The nanobody covered a patch made mostly of loops on a Streptomyces protein of the virginiamycin B lyase family. This surface combined small glycine, alanine and proline residues with aromatic side chains and an arginine.

Target sequence: MTSGTPGLPAPGLPAPDLLAPGLDGTAPYGITAGPDGALWWVEIAAGRVGRITTGGEISGFPLPDPAARPHVIAADPTGDGCWFTEWGAGSIGHVAPDGTFRHARLPAPGAEPHGLAVTADGTVWAALESGRPARLRPA

Starting nanobody: QVQLQESGGGLVQPGGSLRLSCAASGSISSFDVMGWYRQAPGKQRELVAAIYRGGGTNYADSVKGRFTISRDNAKNTVYLQMNSLKPEDTAVYYCTAFSARRLKDYWGQGTQVTVSS

A model of the two together, with the target as the first chain:
Amino acid sequence: MTSGTPGLPAPGLPAPDLLAPGLDGTAPYGITAGPDGALWWVEIAAGRVGRITTGGEISGFPLPDPAARPHVIAADPTGDGCWFTEWGAGSIGHVAPDGTFRHARLPAPGAEPHGLAVTADGTVWAALESGRPARLRPA
Amino acid sequence: QVQLQESGGGLVQPGGSLRLSCAASGSISSFDVMGWYRQAPGKQRELVAAIYRGGGTNYADSVKGRFTISRDNAKNTVYLQMNSLKPEDTAVYYCTAFSARRLKDYWGQGTQVTVSS
């Protein structure tokens, strides 16, 4: 706790805090609240999926492909875990709360997925840099 | 455009050492990660070592304790010190770099390392 008052917040929004030490050089990108109550993010440079609890406990799960370049992550509203795009690998990934990964390669070369959303029925949609949307219906 | 140039490959006996160098045509401090991949004939390429902007490193299990990655920002060069070389280390070694801001991977041309028994 600081001993002083930081600059007064602008009307309507409080000042943000910086939390948790050192993800230096990992290049964290997308972040989401997961269905397990923790926050999950992807590390585009390190090729990892990170997790932080609300109490500040951090863990990391290396992807099998360290050059997968994970970019956007979203919670799975129908189950456990989170879905994420892998821009470099050209795939959609899933991570379970225990860190277990599944991957689905996109059927087009050079797909380069960026944005991702998961609809209420669990269907995963990804925006591809190649100019087409992609859809994955989990089994 | 950034270009990466490897050097230091060659033929070496088992148990020997080599030092690979990768010179970049621009500042390496702008990359989030630099590293080395290798590919042996008939195999998929694999990560050997990576060094991140913050100084952290990552090594393949097969090279831990034998290989060391380092960089010199003033010389725009990344190094791979390879000790206790084994025949299974024989491969083409590629220098790589990644910029998150540009969302771009860069690759060198590769340098051959041959460890012959």

All structures and outcomes were computational predictions, not measurements. Residues are numbered sequentially along each chain, without an antibody numbering scheme.

Initially, the binder's CDR3 lay across the target's Tyr29, Ile44, Arg69 and Trp87, while CDR1 and CDR2 met target Gly25, Ala45 and Ala46. Each design was made from, and compared with, the best so far, called the reference.

## Design 1

Y52R/L103F/D105T changed the binder's Tyr52, which touched target Gly25 and Ala46; Leu103, which touched target His71 and Trp87; and Asp105, salt-bridged to target Arg69. The design ranked far lower, with no reliable pose. Losing the bridge may have contributed, but the swaps' effects could not be separated.

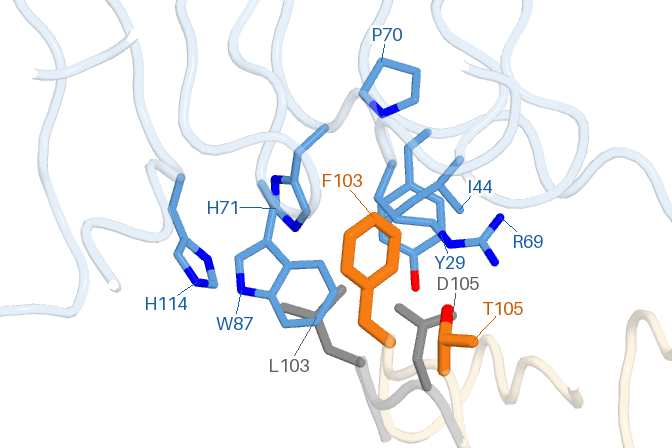
L103F and D105T overlaid on the earlier pose near target Arg69, His71 and Trp87, with old side chains gray, new ones orange and target residues blue. Dashes in these pictures mark polar contacts in a single prediction; the text goes by what most predictions agree on, which may be fewer bonds.

## Design 2

D105I replaced only the aspartate paired with target Arg69. It ranked far below the reference, and the binder could not be placed confidently. Isoleucine cannot balance arginine's positive charge, suggesting that the pairing helped anchor CDR3.

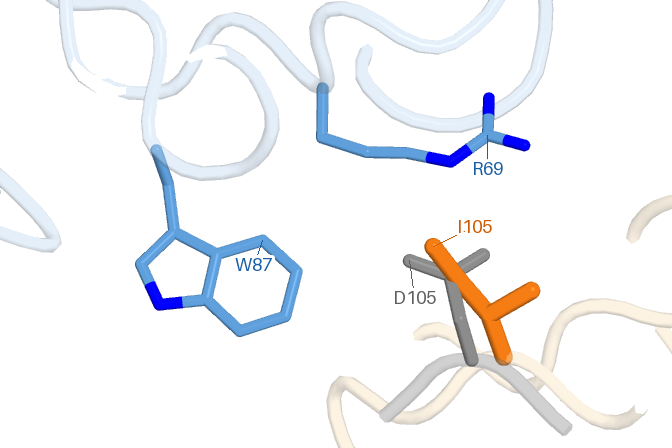
D105I beside target Arg69 and Trp87.

## Design 3

D32F put a ring in CDR1, where the aspartate had grazed target Gly25, Ala27 and Ala45. The ranking fell sharply, and no dependable pose emerged. Such faint contacts did not explain the loss, though phenylalanine may have been too bulky.

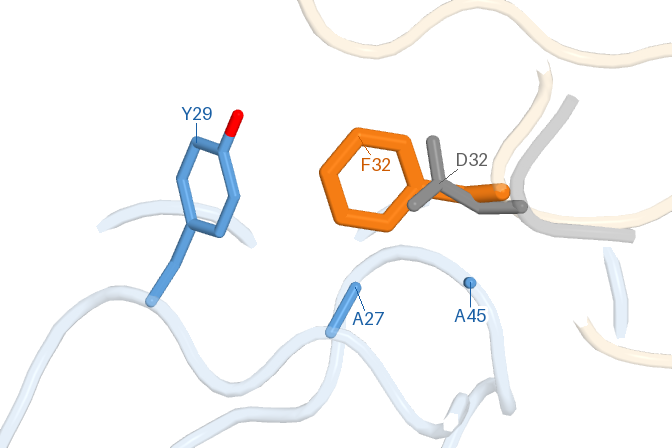
D32F near target Ala27, Tyr29 and Ala45.

## Design 4

Y52I exchanged the CDR2 tyrosine lying against target Gly25 and Ala46 for a smaller, branched side chain. This design ranked higher and became the reference. Binder Ile52 touched target Thr26, Ala45 and Ala46, binder Asn58 reached target Pro66, and binder Phe98 traded target Ala45 for Trp87. A compact nonpolar group probably fitted the alanines' methyl groups better.

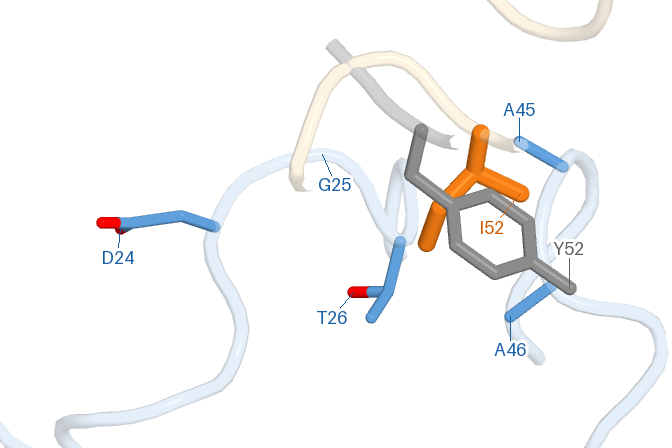
Y52I among target Gly25, Thr26, Ala45 and Ala46.

## Design 5

V33A/R53H/N58R altered the binder's Val33, against target Ala45; Arg53, brushing target Gly25; and Asn58, against target Pro66. It ranked about the same and was not kept. Binder Arg58 hydrogen-bonded to the target backbone at Ala46, Gly47 and Leu63, and binder Tyr37 to target Asp65, while the new Ala33 and His53 made only glancing contact. Poorer packing at position 33 may have offset the new bonds.

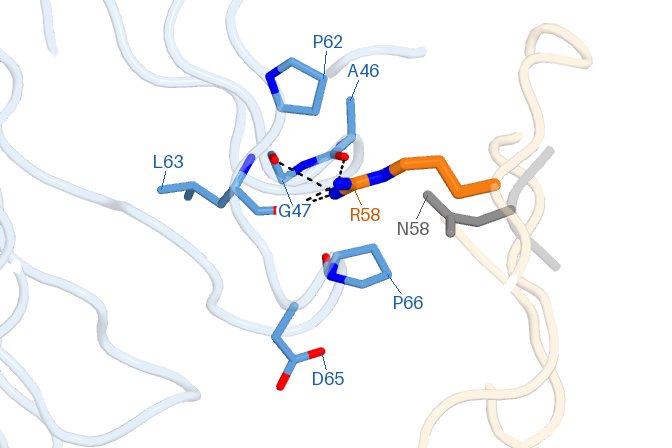
N58R with target Ala46, Gly47, Leu63 and Pro66.

## Design 6

V33Y/I52V/A100L changed the binder's Val33, on target Ala45; Ile52, on target Thr26, Ala45 and Ala46; and Ala100, which met target Tyr29 through packing and a backbone hydrogen bond. The result ranked much lower and lacked a credible pose. Crowding at position 33 or 100 was plausible, although no swap was isolated.

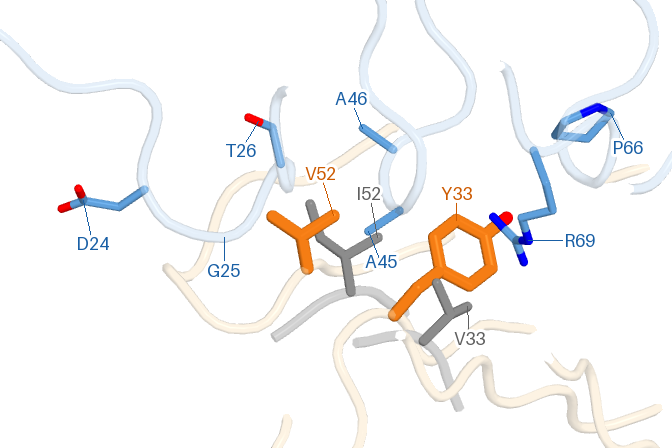
I52V and V33Y near target Thr26, Ala45 and Ala46.

## Design 7

I52R/F98W placed a charge where isoleucine met target Thr26, Ala45 and Ala46, and enlarged the ring touching target Ile44, Arg69 and Trp87. A steep drop in rank followed, leaving the binder's placement uncertain. Both designs with arginine at position 52 fared badly, perhaps because this patch suited uncharged groups, but both carried other swaps.

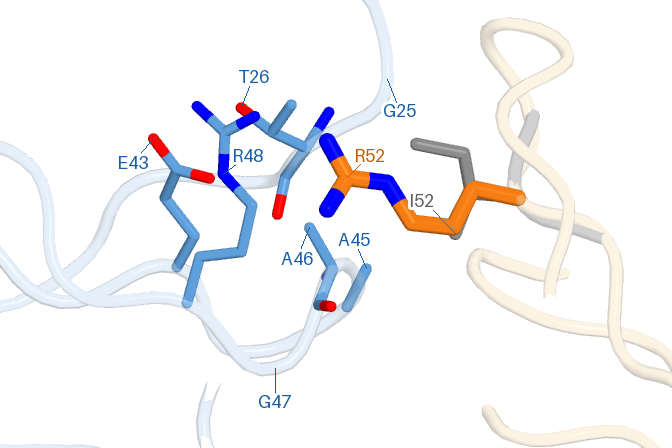
I52R overlaid on the earlier pose near target Thr26, Ala46 and Arg48.

## Design 8

F98M substituted flexible methionine for the ring against target Ile44, Arg69 and Trp87. It ranked lower. Methionine kept those partners, but the pose moved: binder Tyr37 gained target Pro66 and Ala67, while CDR2 lost contacts with target Thr26, Ala46 and Pro66. Those losses apparently outweighed the gains.

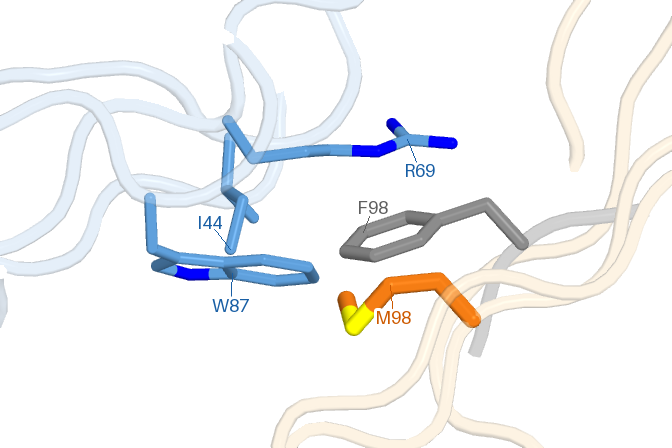
F98M among target Ile44, Arg69 and Trp87.

## Design 9

A100F enlarged the alanine that rested on target Tyr29 and formed a backbone hydrogen bond with it. This ranked far lower, without a trustworthy pose. So close a backbone approach probably left little room for a phenyl ring.

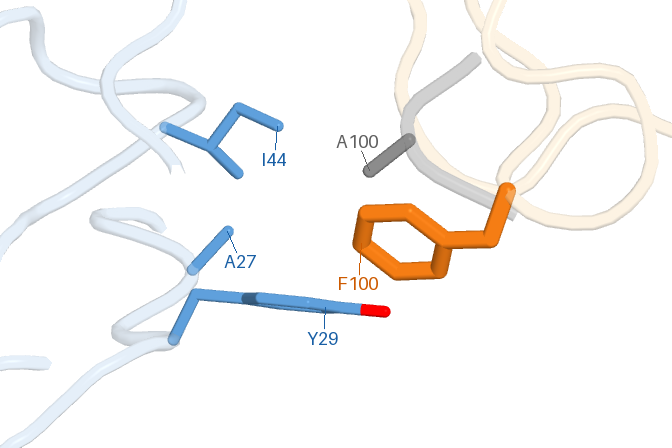
A100F beside target Ala27, Tyr29 and Ile44.

## Design 10

I52L/F98D replaced the binder's Ile52, on target Thr26, Ala45 and Ala46, and Phe98, on target Ile44, Arg69 and Trp87. The pair ranked far beneath the reference and gave no convincing complex. Despite the nearby arginine, burying aspartate against nonpolar groups was probably costly, though leucine may also have hurt.

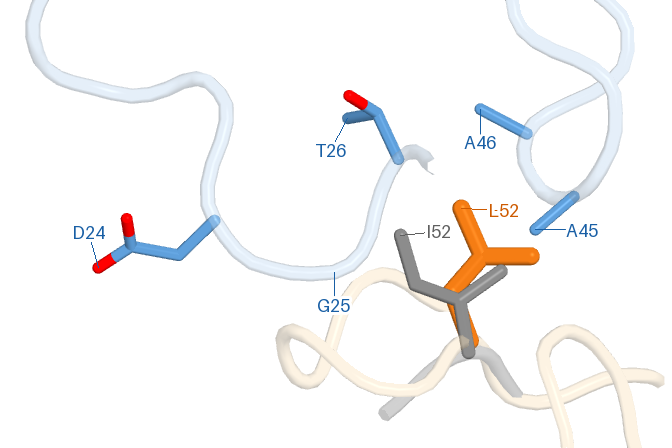
I52L overlaid on the earlier pose near target Thr26, Ala45 and Ala46.

## Design 11

N58Y/D105E changed the asparagine touching target Pro66 and lengthened the acid paired with target Arg69. It ranked higher, and both swaps joined Y52I in the reference. Each new side chain kept its predecessor's partner. Tyrosine may have covered the proline better, or glutamate reached the arginine more easily; the contacts did not reveal which.

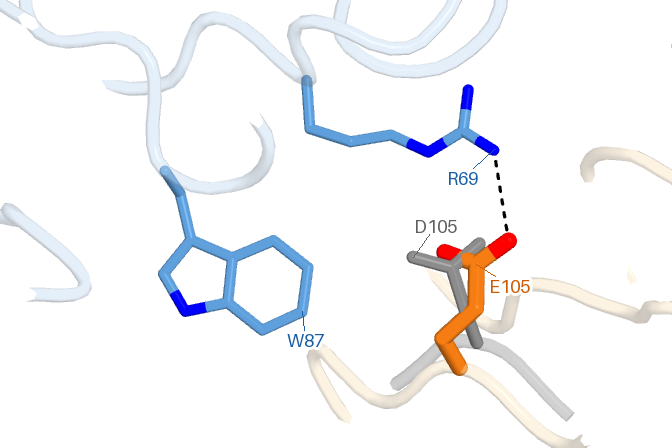
D105E beside target Arg69 and Trp87.

## Design 12

I52L/F98M/A100P altered the binder's Ile52, against target Thr26, Ala45 and Ala46; Phe98, against target Ile44, Arg69 and Trp87; and Ala100, against target Tyr29. The combination ranked far lower. In a shifted pose, leucine moved to target Gly25 and Ala27, methionine retained the ring's partners, and proline added target Ile44 but lost the backbone hydrogen bond. Binder Tyr58 left target Pro66. New framework contacts seemingly could not compensate for the rearrangement.

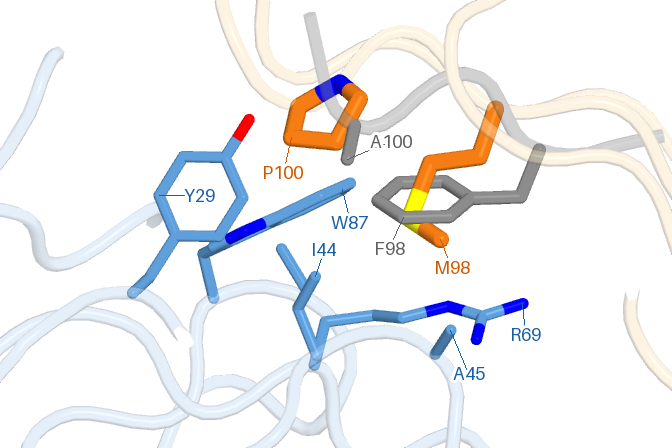
F98M and A100P with target Tyr29, Ile44, Arg69 and Trp87.

## Design 13

A100P alone replaced the alanine hydrogen-bonded to target Tyr29. The design ranked below the reference. Proline, which has no backbone amide hydrogen, touched target Tyr29 and Ile44 without that bond. The binder shifted, bringing its Tyr37 onto target Pro66 and Ala67 but shedding CDR2 contacts. Either loss could have accounted for the decline.

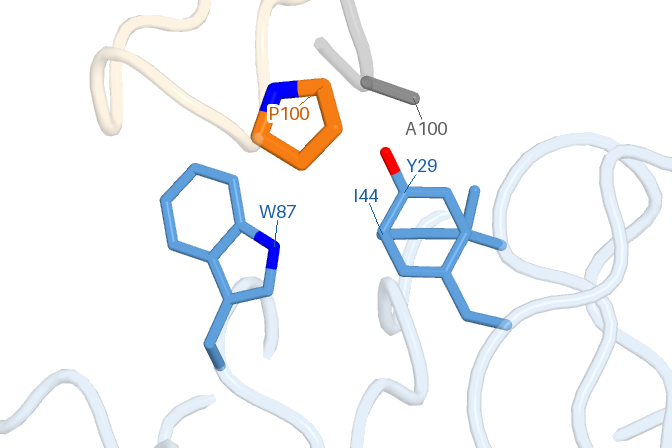
A100P near target Tyr29, Ile44 and Trp87.

## Design 14

F98M/A100P/L103F remodelled CDR3, where Phe98 touched target Ile44, Arg69 and Trp87, binder Ala100 met target Tyr29, and binder Leu103 now touched only target Trp87. It ranked higher, and all three swaps were carried forward.

Binder Phe103 spanned target His71, Trp87, Glu112 and His114, methionine kept the old ring's partners, and proline covered target Tyr29 and Ile44. The pose shifted, costing some CDR2 contacts, while binder Tyr37 settled against target Pro66 and Ala67 and hydrogen-bonded to target Arg69. Since F98M and A100P had each ranked lower alone, the broader ring at position 103 plausibly made the shift worthwhile. However, L103F was never tested by itself.

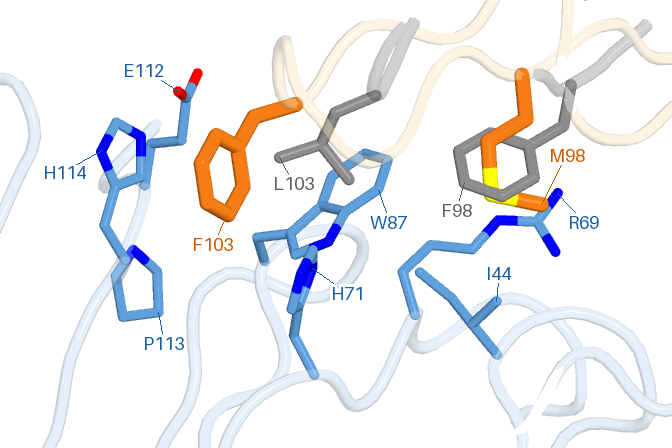
L103F and F98M among target Ile44, His71, Trp87, Glu112 and His114.

## Design 15

G56D/Y58P/F103I changed the binder's Gly56, skimming target Gly25; Tyr58, now against target Gly25, Thr26 and Ala46; and Phe103, against target His71, Trp87, Glu112 and His114. Its rank plunged, and the pose was unresolved. Removing both rings probably sacrificed packing, although replacing glycine or introducing proline could also have distorted CDR2.

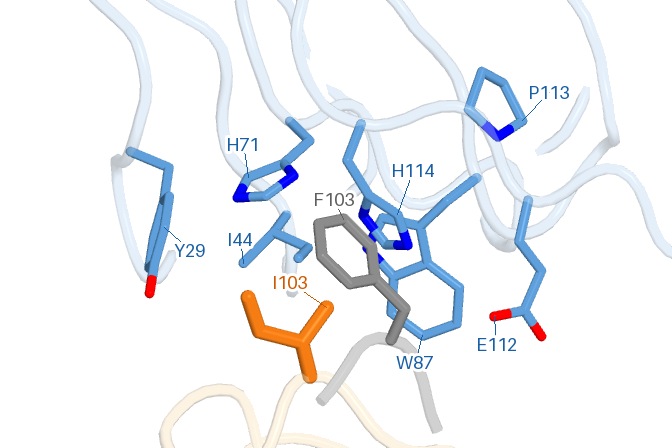
F103I with target His71, Trp87, Glu112 and His114.

## Design 16

G56Y added a large side chain where glycine had only brushed target Gly25. The design ranked much lower. Tyrosine found no consistent partner, and the repositioned binder lost its Tyr37 contacts with target Pro66, Ala67 and Arg69, despite gaining packing elsewhere. Glycine may have allowed a CDR2 turn that larger residues disfavored.

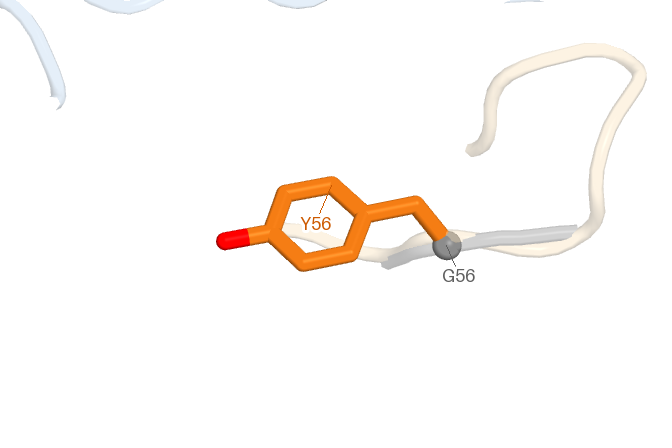
G56Y, with the old binder overlaid on the new pose and no target residue close enough to draw.

## Design 17

V33W enlarged the CDR1 valine resting on target Ala45. It ranked far lower, with no reliable placement. Space there was probably limited: the design containing alanine had held level, whereas those containing tyrosine or tryptophan fell sharply.

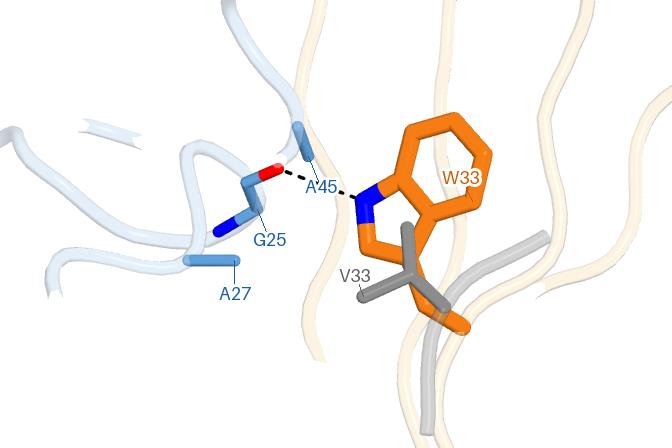
V33W near target Gly25, Ala27 and Ala45.

## What the predictions favored

Design 14 was the best overall, carrying Y52I/N58Y/F98M/A100P/L103F/D105E. It ranked far higher than the start and had a confidently predicted interface.

Final nanobody: QVQLQESGGGLVQPGGSLRLSCAASGSISSFDVMGWYRQAPGKQRELVAAIIRGGGTYYADSVKGRFTISRDNAKNTVYLQMNSLKPEDTAVYYCTAMSPRRFKEYWGQGTQVTVSS

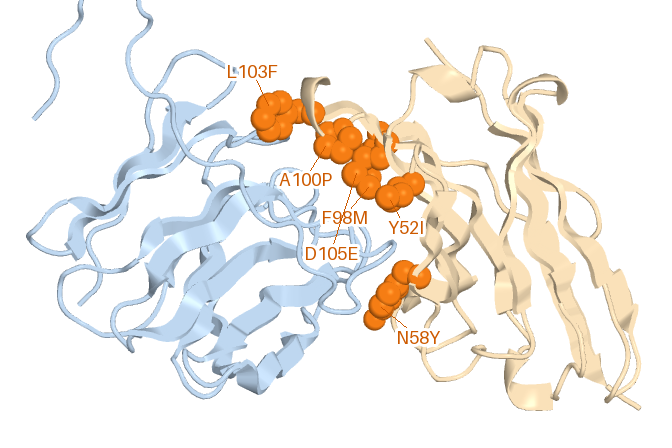
The final complex, with the target pale blue, the binder pale orange and side chains differing from the start as orange spheres.

In CDR3, the predictions favored an acid at binder position 105 to pair with target Arg69, and a nonpolar side chain at 98 against target Ile44 and Trp87. They also favored a compact residue at binder position 100 against target Tyr29, and an aromatic ring at 103 reaching target His71 and His114. The binder's Met98 and Pro100 were favored only alongside Phe103.

In CDR2, the preferred residues were Ile52 and Tyr58, the latter adopted together with Glu105; both ended up covering the target's Gly25 loop. The framework also carried the modelled interface, with its Tyr37 on target Pro66, Ala67 and Arg69, its Arg45 salt-bridged to target Asp65, and its Leu47 and Trp107 on target Ala46 and Ala67, respectively.

The predictions argued against removing the binder's acid at 105 or placing bulky rings at 32, 33, 56 or 100. Charges at 52 and 98 also appeared unfavorable, although that evidence came only from combined swaps.